Target, a YhzD-like protein from Laceyella: MYHMTVYSENGEVLIDQAVEAATDAAAKQEAHRLLQEKGYETKPHRVFHRTGRLVMFKPHQFDTKTSKATI

Starting binder, a nanobody (VHH): QVQLQESGGGLVQAGGSLRLSCAVSGSTSNIASTGWYRQAPGKQREFVASIFTDGFLRYRDSVKGRFTISRDNAKNTVYLQMNSLKPEDTAVYYCNAEVVDYETGSAEYQYWGQGTQVTVSS

Predicted structure:
Amino acid sequence: MYHMTVYSENGEVLIDQAVEAATDAAAKQEAHRLLQEKGYETKPHRVFHRTGRLVMFKPHQFDTKTSKATI
Amino acid sequence: QVQLQESGGGLVQAGGSLRLSCAVSGSTSNIASTGWYRQAPGKQREFVASIFTDGFLRYRDSVKGRFTISRDNAKNTVYLQMNSLKPEDTAVYYCNAEVVDYETGSAEYQYWGQGTQVTVSS
């Protein structure tokens, strides 16, 4: 079991859902499909395995110019 | 290529506090997160907390409100402040760094420290 979160540039949660996959590769494929479906490819996002390990990560790209909205 | 050195473990009474430190050195440019896992005897290693390059913080539910992760970029050191400690927090605590290929967004490697023992007596 994997979990995906996607954020706006202001830190608002746009997606917060489980990703059903048997492998990291399948989880990445499904996460990419979801990002493309919503047009969120460039937005900050993270995918985690249920054990806590990171699978995918896209940070906020303007940390030096914008207020962080992470919790 | 990345070295992680934990310190700050020890013996403490329930209700007490400890601060763990993780000094990070080596080729650090691709590190996406630094954080902590723990392993008690006879149990699997479990996630505790992590801090990401963009400031995102993540905690295991059972430690929220008691543990605080932080980073000192000038010292390349990540801290875990552990308050209101309970006997169930007894474990070896491992510093962990996660590396990402930023072109693909995929996690590639994890690095692990040697661990520091935390023992909470009742």

The site comprised target strand residues Y7, H45, R46, F48 and V55 to K58, loop residues T51 to L54, P59 and H60, and helix residues K28 and H32. The nanobody engaged it mainly through CDR2 and CDR3. Every structure and binding outcome here came from computation, and none was measured. Numbering is sequential along each chain, and all mutations were in the binder. Each candidate was built on and compared with the parent sequence, the best design up to that point.

## Candidate 1: F52->Y and L57->H

In CDR2, F52 packed against target F48, L54 and F57, while L57 had no steady contact. With F52->Y and L57->H, the binder was expected to bind less tightly. Y52 kept the same partners and H57 gained none, so the contacts did not explain the loss, although a hydroxyl may suit this hydrophobic patch poorly.

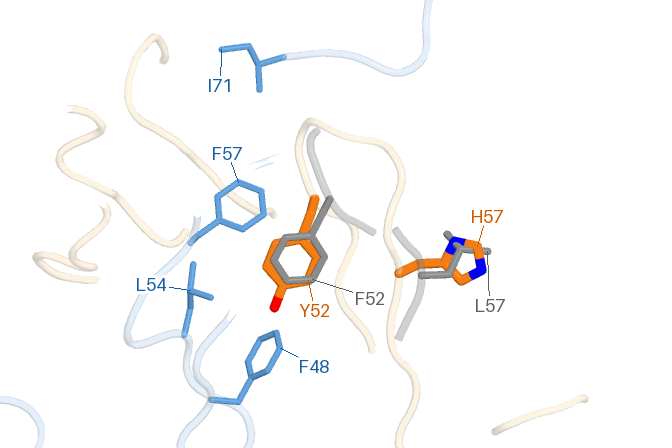
F52->Y and L57->H near target F48, L54 and F57, with old side chains in gray, new ones in orange and target residues in blue. In every panel, a dashed line is a polar contact in that particular model; the text counts only contacts that most of the models share.

## Candidate 2: E98->I and V100->L

In CDR3, E98 lay against target L54 and hydrogen-bonded to its backbone, and V100 touched target F57. When introduced together, E98->I and V100->L severely impaired predicted binding. No reliable complex emerged. Isoleucine cannot make a side-chain hydrogen bond, a plausible cause, but the larger L100 may also have contributed.

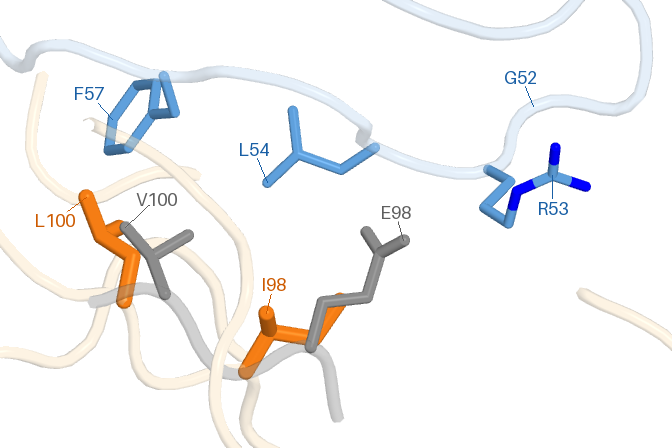
E98->I and V100->L near target L54 and F57.

## Candidate 3: F52->I and G55->F

F52 occupied the target's hydrophobic patch, and G55, also in CDR2, made no lasting contact. Against the target, the F52->I, G55->F variant performed far worse than the parent sequence in the prediction. Its placement was uncertain. Either losing the flat ring or replacing a flexible glycine could have disrupted the loop's fit.

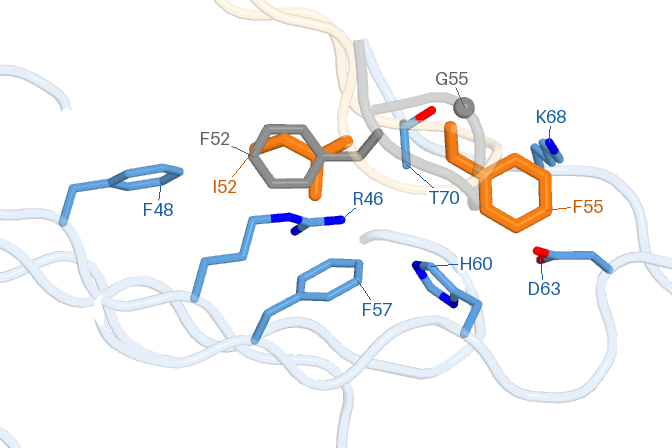
F52->I and G55->F laid onto the parent's pose, near target R46, F48 and F57.

## Candidate 4: F56->D and E98->I

F56 in CDR2 rested on target R46, and E98 held the backbone of target L54. Bearing F56->D and E98->I, the binder was predicted to bind much less strongly. Again no dependable pose was found. Sharing E98->I with candidate 2 made that mutation a suspect, and left the effect of D56 unknown.

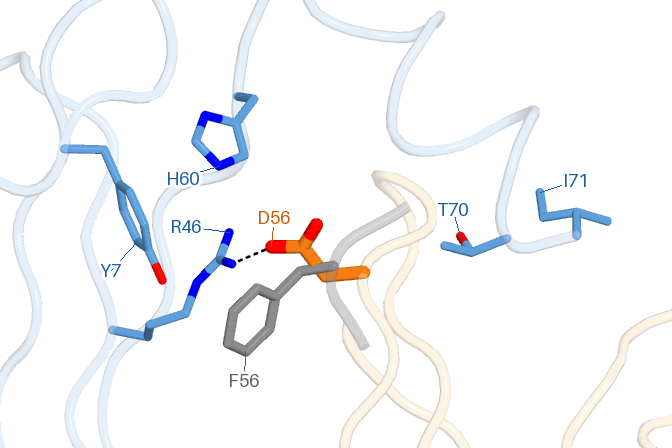
F56->D near target Y7, R46 and H60.

## Candidate 5: R58->Y and G105->N

R58 in CDR2 contacted target F48 and hydrogen-bonded to the backbone of target G52, while G105 in CDR3 formed a backbone hydrogen bond with target F57. Given R58->Y and G105->N, the binder was predicted to bind better, and both were carried forward.

Y58 kept F48 and hydrogen-bonded to target R46. N105 retained the backbone bond and added packing on target F57 and K58. The pose shifted, and binder F56 reached target Y7 and H60. Replacing a positive charge near R46 with an aromatic hydrogen-bond partner plausibly helped, although either mutation could have driven the gain.

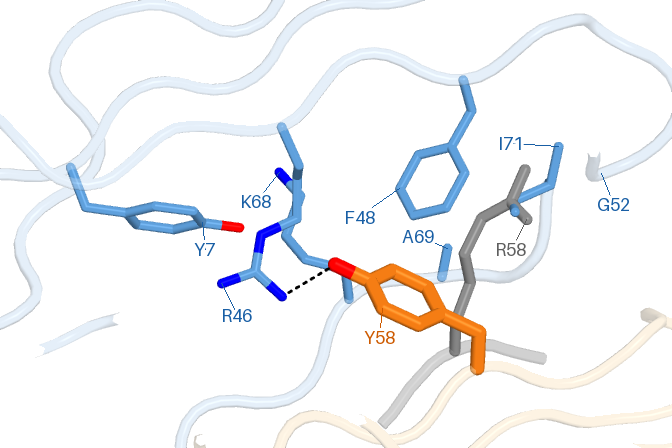
R58->Y near target R46, F48 and G52.

## Candidate 6: N105->L and S106->L

N105 lay against target F57 and K58, while its CDR3 neighbour S106 only grazed target K28 and V55. With N105->L and S106->L, the binder was expected to bind far less tightly. L106 contacted target K28 and M56, and L105 kept the backbone bond but no longer packed on F57. Binder Y58 lost its bond to target R46, and binder F56 left target H60, suggesting a disturbance that spread to CDR2.

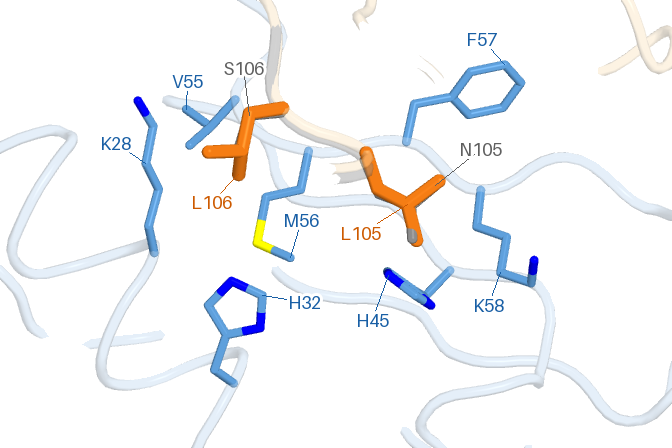
N105->L and S106->L near target K28, M56, F57 and K58.

## Candidate 7: Y58->D and Y59->V

Y58 bridged target R46 and F48, whereas the adjacent Y59 had no steady contact. Introducing Y58->D and Y59->V sharply impaired modelled binding. D58 scarcely reached F48 and formed no salt bridge with R46, V59 added nothing, and binder F56 lost target H60. Aspartate was probably too short despite its complementary charge, though an indirect effect of V59 remained possible.

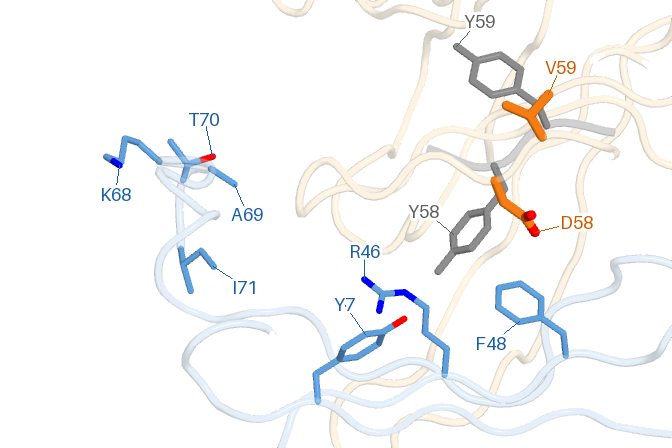
Y58->D and Y59->V near target R46 and F48.

## Candidate 8: V99->T and S106->Y

In CDR3, V99 made no lasting contact, and S106 brushed target K28 and V55. The V99->T, S106->Y variant was predicted to outperform the parent sequence, and replaced it. Y106 packed against target K28, H32 and M56 and hydrogen-bonded to H32, while T99 stayed off the target. A long, polar-tipped ring reaching the helix was the likelier source of the gain, but the mutations were not tested separately.

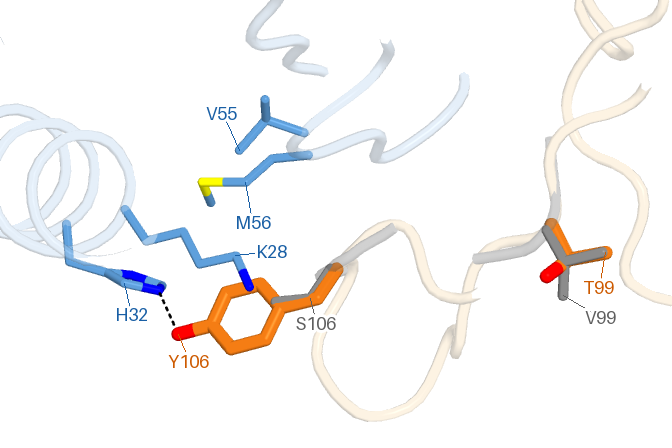
S106->Y and V99->T, with target K28, H32, V55 and M56.

## Candidate 9: A107->R

A107 in CDR3 sat against target L54 and V55, sharing a backbone hydrogen bond with V55. Bearing A107->R, the binder was predicted to bind much less strongly. R107 kept those contacts but brought a positive charge close to target R53. CDR2 contacts rearranged, with losses at target Y7, F48 and P59. Repulsion, perhaps compounded by bulk, was the likely cause.

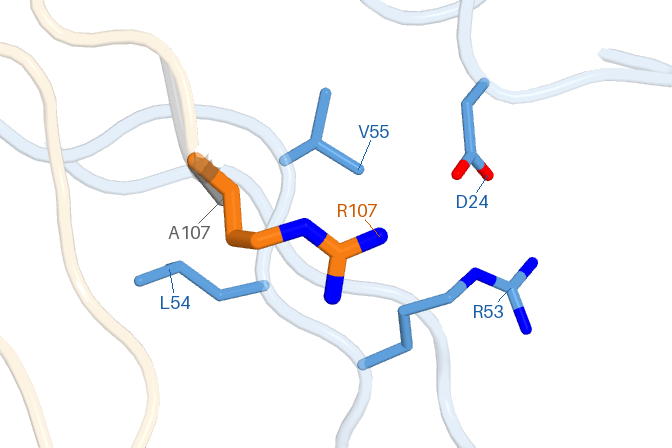
A107->R near target R53, L54 and V55.

## Candidate 10: D54->S and E98->K

D54 in CDR2 formed a salt bridge with target R46, hydrogen-bonded to the backbone of target H60, and packed on target F57, P59 and H60. E98 bonded to the target L54 backbone. Given D54->S and E98->K, the binder was expected to bind far worse. No credible pose was obtained. Removing two acids and adding a lysine probably suited this arginine-bearing surface poorly.

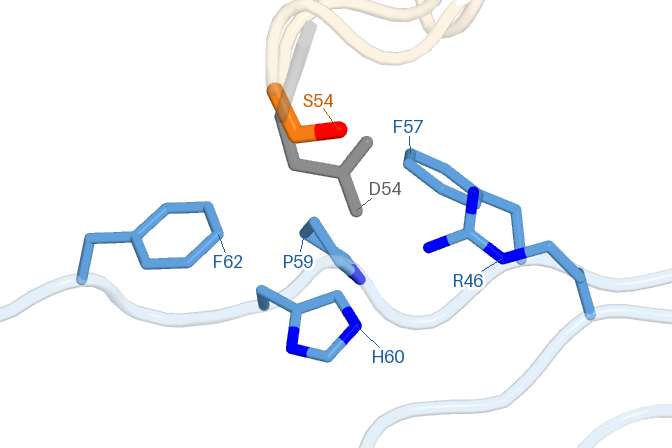
D54->S laid onto the parent's pose, near target R46, F57, P59 and H60.

## Candidate 11: Y58->M

Y58 packed on target F48 and hydrogen-bonded to target R46. With Y58->M, the binder was expected to bind less tightly. M58 preserved the packing but not the hydrogen bond, the pose shifted, and binder F56 lost target Y7 and H60. This single mutation suggested that hydrophobic contact supplied only part of the tyrosine's value.

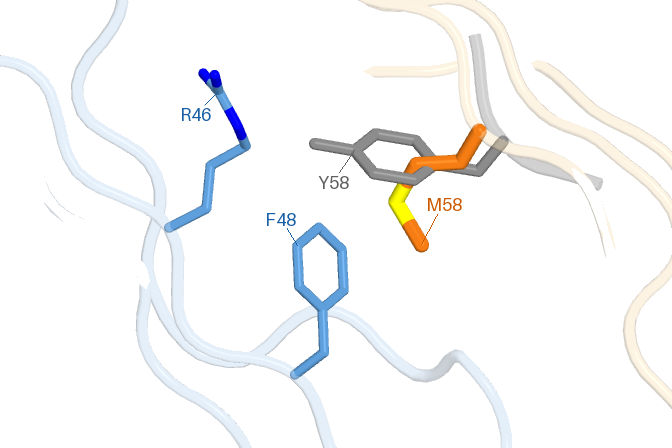
Y58->M near target R46 and F48.

## Candidate 12: Y58->V and E98->S

Both old residues made hydrogen bonds, Y58 to target R46 and E98 to the target L54 backbone. When introduced together, Y58->V and E98->S greatly impaired predicted binding. V58 hardly touched target F48, and S98 still contacted L54, but both bonds were gone and the pose moved. The replacements were probably too short, and a new bond from framework Y37 to the target G52 backbone did not compensate.

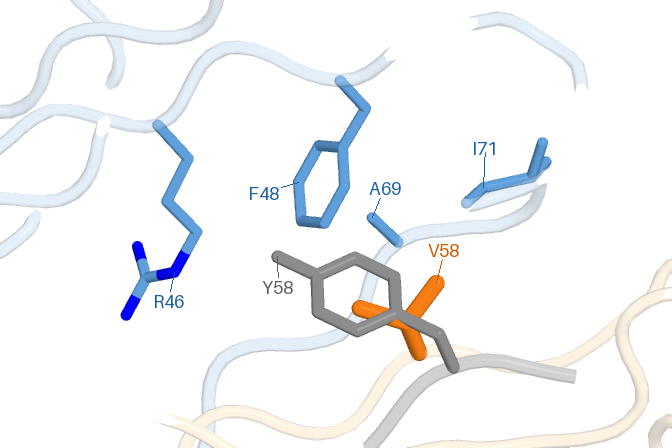
Y58->V near target R46 and F48.

## Candidate 13: E98->D and Y102->L

E98 bonded to the target L54 backbone, and Y102 in CDR3 covered target F57 and P59. The E98->D, Y102->L variant performed far worse than the parent sequence in the model. D98 touched L54 without the hydrogen bond, suggesting that the bond needed glutamate's reach as well as its carboxylate. L102 had no steady contact, and binder Y58 lost its bond to target R46. Either mutation could have accounted for the decline.

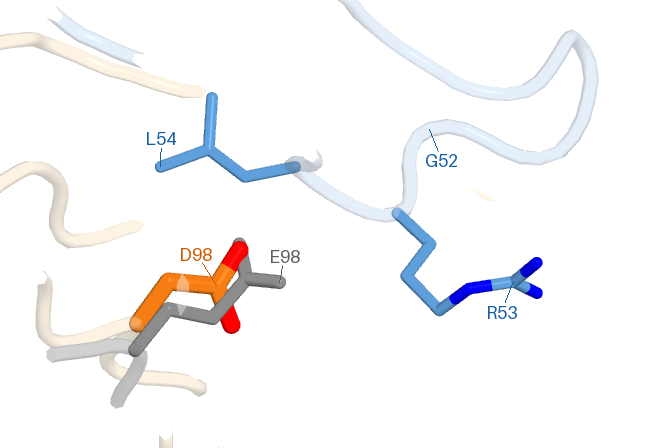
E98->D near target G52, R53 and L54.

## Candidate 14: F52->W and A107->V

F52 contacted target F48, L54 and F57, and A107 adjoined target L54 and V55. Bearing F52->W and A107->V, the binder was predicted to bind far less strongly. Both positions kept their partners, and W52 added target R46. However, the pose shifted and binder D54 lost its hold on target P59 and H60. The added bulk may have displaced CDR2.

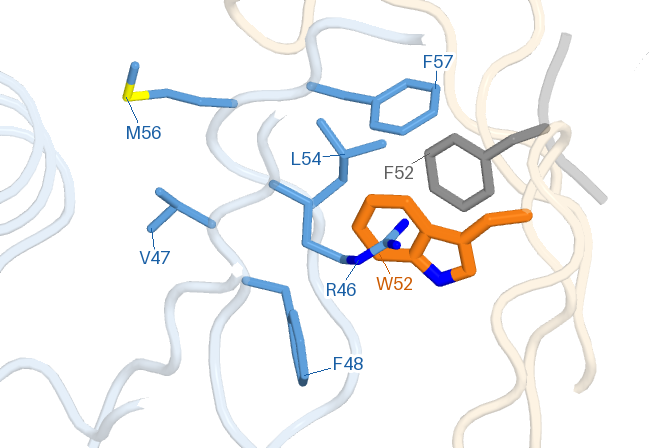
F52->W near target R46, F48, L54 and F57.

## Candidate 15: F52->W

Here only F52, seated on target F48, L54 and F57, was replaced. Given F52->W alone, the binder was expected to bind much worse. W52 gained target R46 but lost F48, suggesting that the larger ring fitted the patch poorly. Tryptophan was thus sufficient for a large predicted loss, leaving the role of A107->V in candidate 14 unresolved.

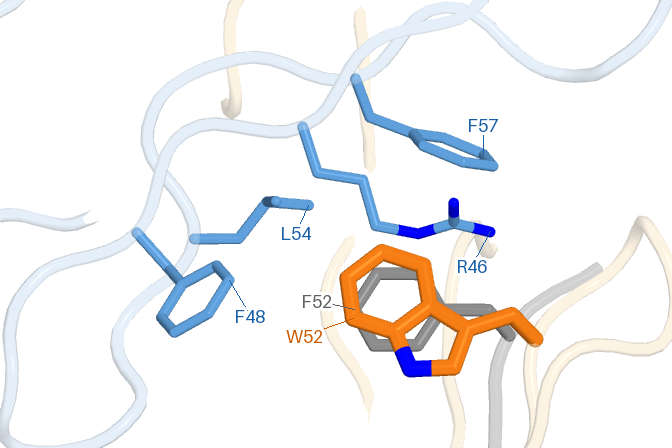
F52->W alone, with target R46, F48, L54 and F57.

## Candidate 16: F56->S

F56 packed against target Y7, R46 and H60. With F56->S, the binder was expected to bind more tightly, and this became the parent sequence. S56 gave up the packing and hydrogen-bonded to R46, while framework Y37 regained a bond to the target G52 backbone that the starting design had made. A small polar partner apparently suited the arginine better than a ring did. Losing that ring was therefore unlikely to explain candidate 4.

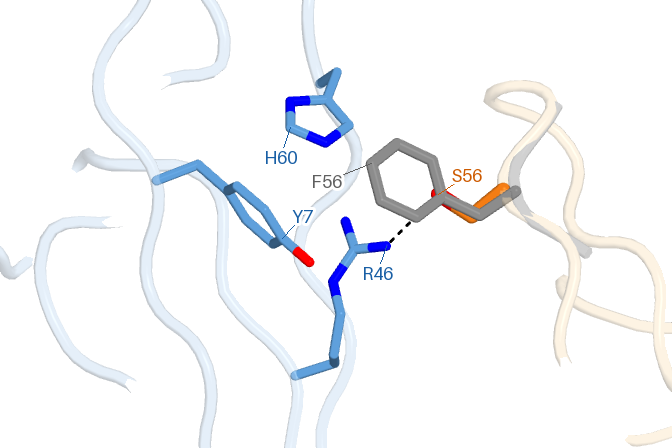
F56->S near target Y7, R46 and H60.

## Candidate 17: Y106->P

Y106 contacted target K28, H32 and M56, with a hydrogen bond to H32. When introduced, Y106->P severely impaired predicted binding. The binder adopted a different pose, in which P106 had no steady contact. Besides removing the link to the helix, proline may have distorted the backbone between binder N105 and A107, which had both bonded to the target strand.

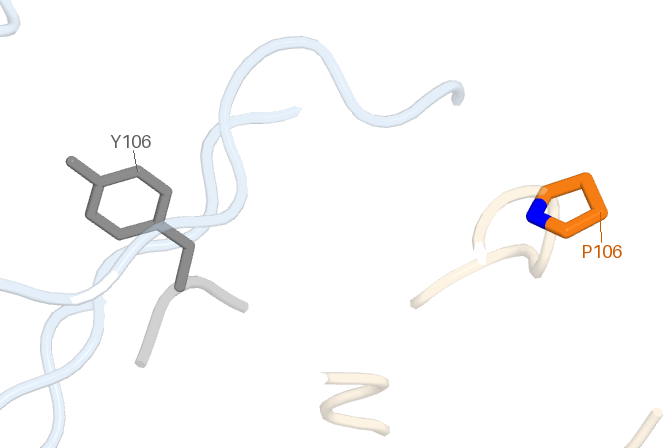
Y106->P with the old binder laid onto the new pose, and no target residue close enough to be drawn.

## Candidate 18: E98->D and A107->P

E98 and A107 hydrogen-bonded to the backbones of target L54 and V55, respectively. The E98->D, A107->P variant was predicted to perform far worse than the parent sequence. No trustworthy complex resulted. Aspartate had missed the L54 bond in candidate 13, and proline lacks a backbone NH, so both links may have been compromised.

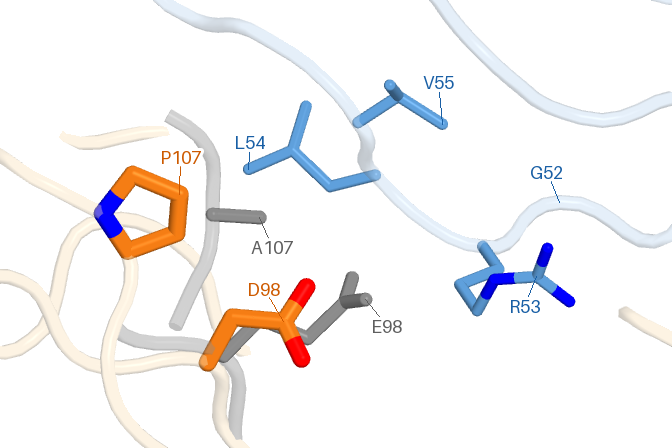
A107->P and E98->D laid onto the parent's pose, near target R53, L54 and V55.

## Final design and target preferences

The best design was candidate 16, carrying F56->S, R58->Y, V99->T, G105->N and S106->Y. It was predicted to bind far better than the starting nanobody, with a confidently modelled interface.

Final sequence: QVQLQESGGGLVQAGGSLRLSCAVSGSTSNIASTGWYRQAPGKQREFVASIFTDGSLYYRDSVKGRFTISRDNAKNTVYLQMNSLKPEDTAVYYCNAETVDYETNYAEYQYWGQGTQVTVSS

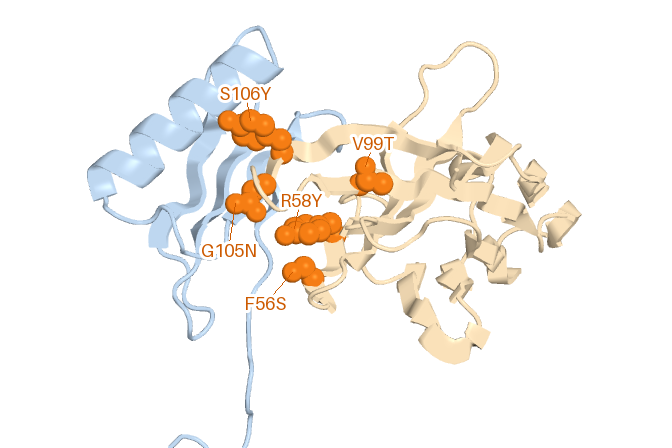
The final complex, with the target in pale blue, the binder in pale orange and the side chains that differ from the start as orange spheres.

In CDR2, the predictions favored phenylalanine at binder position 52 on the hydrophobic patch of target F48, L54 and F57, whose F57 was also covered by binder A32, V100 and Y102. Around target R46 they favored polar partners: an acid at binder 54, a small hydroxyl at 56, and a tyrosine at 58 long enough to bridge R46 and F48.

In CDR3, they favored backbone bonds from binder N105 and a small A107 to the target strand, with the intervening Y106 reaching the target helix. Glutamate at 98 appeared to supply the reach needed for the target L54 backbone. Every candidate that replaced it was predicted to bind far worse, although each carried a second mutation.

The predictions argued against tryptophan at binder 52, side chains at 58 that cannot bond to target R46, positive charge at 107 beside target R53, and proline in the stretch of CDR3 that pairs with the target strand.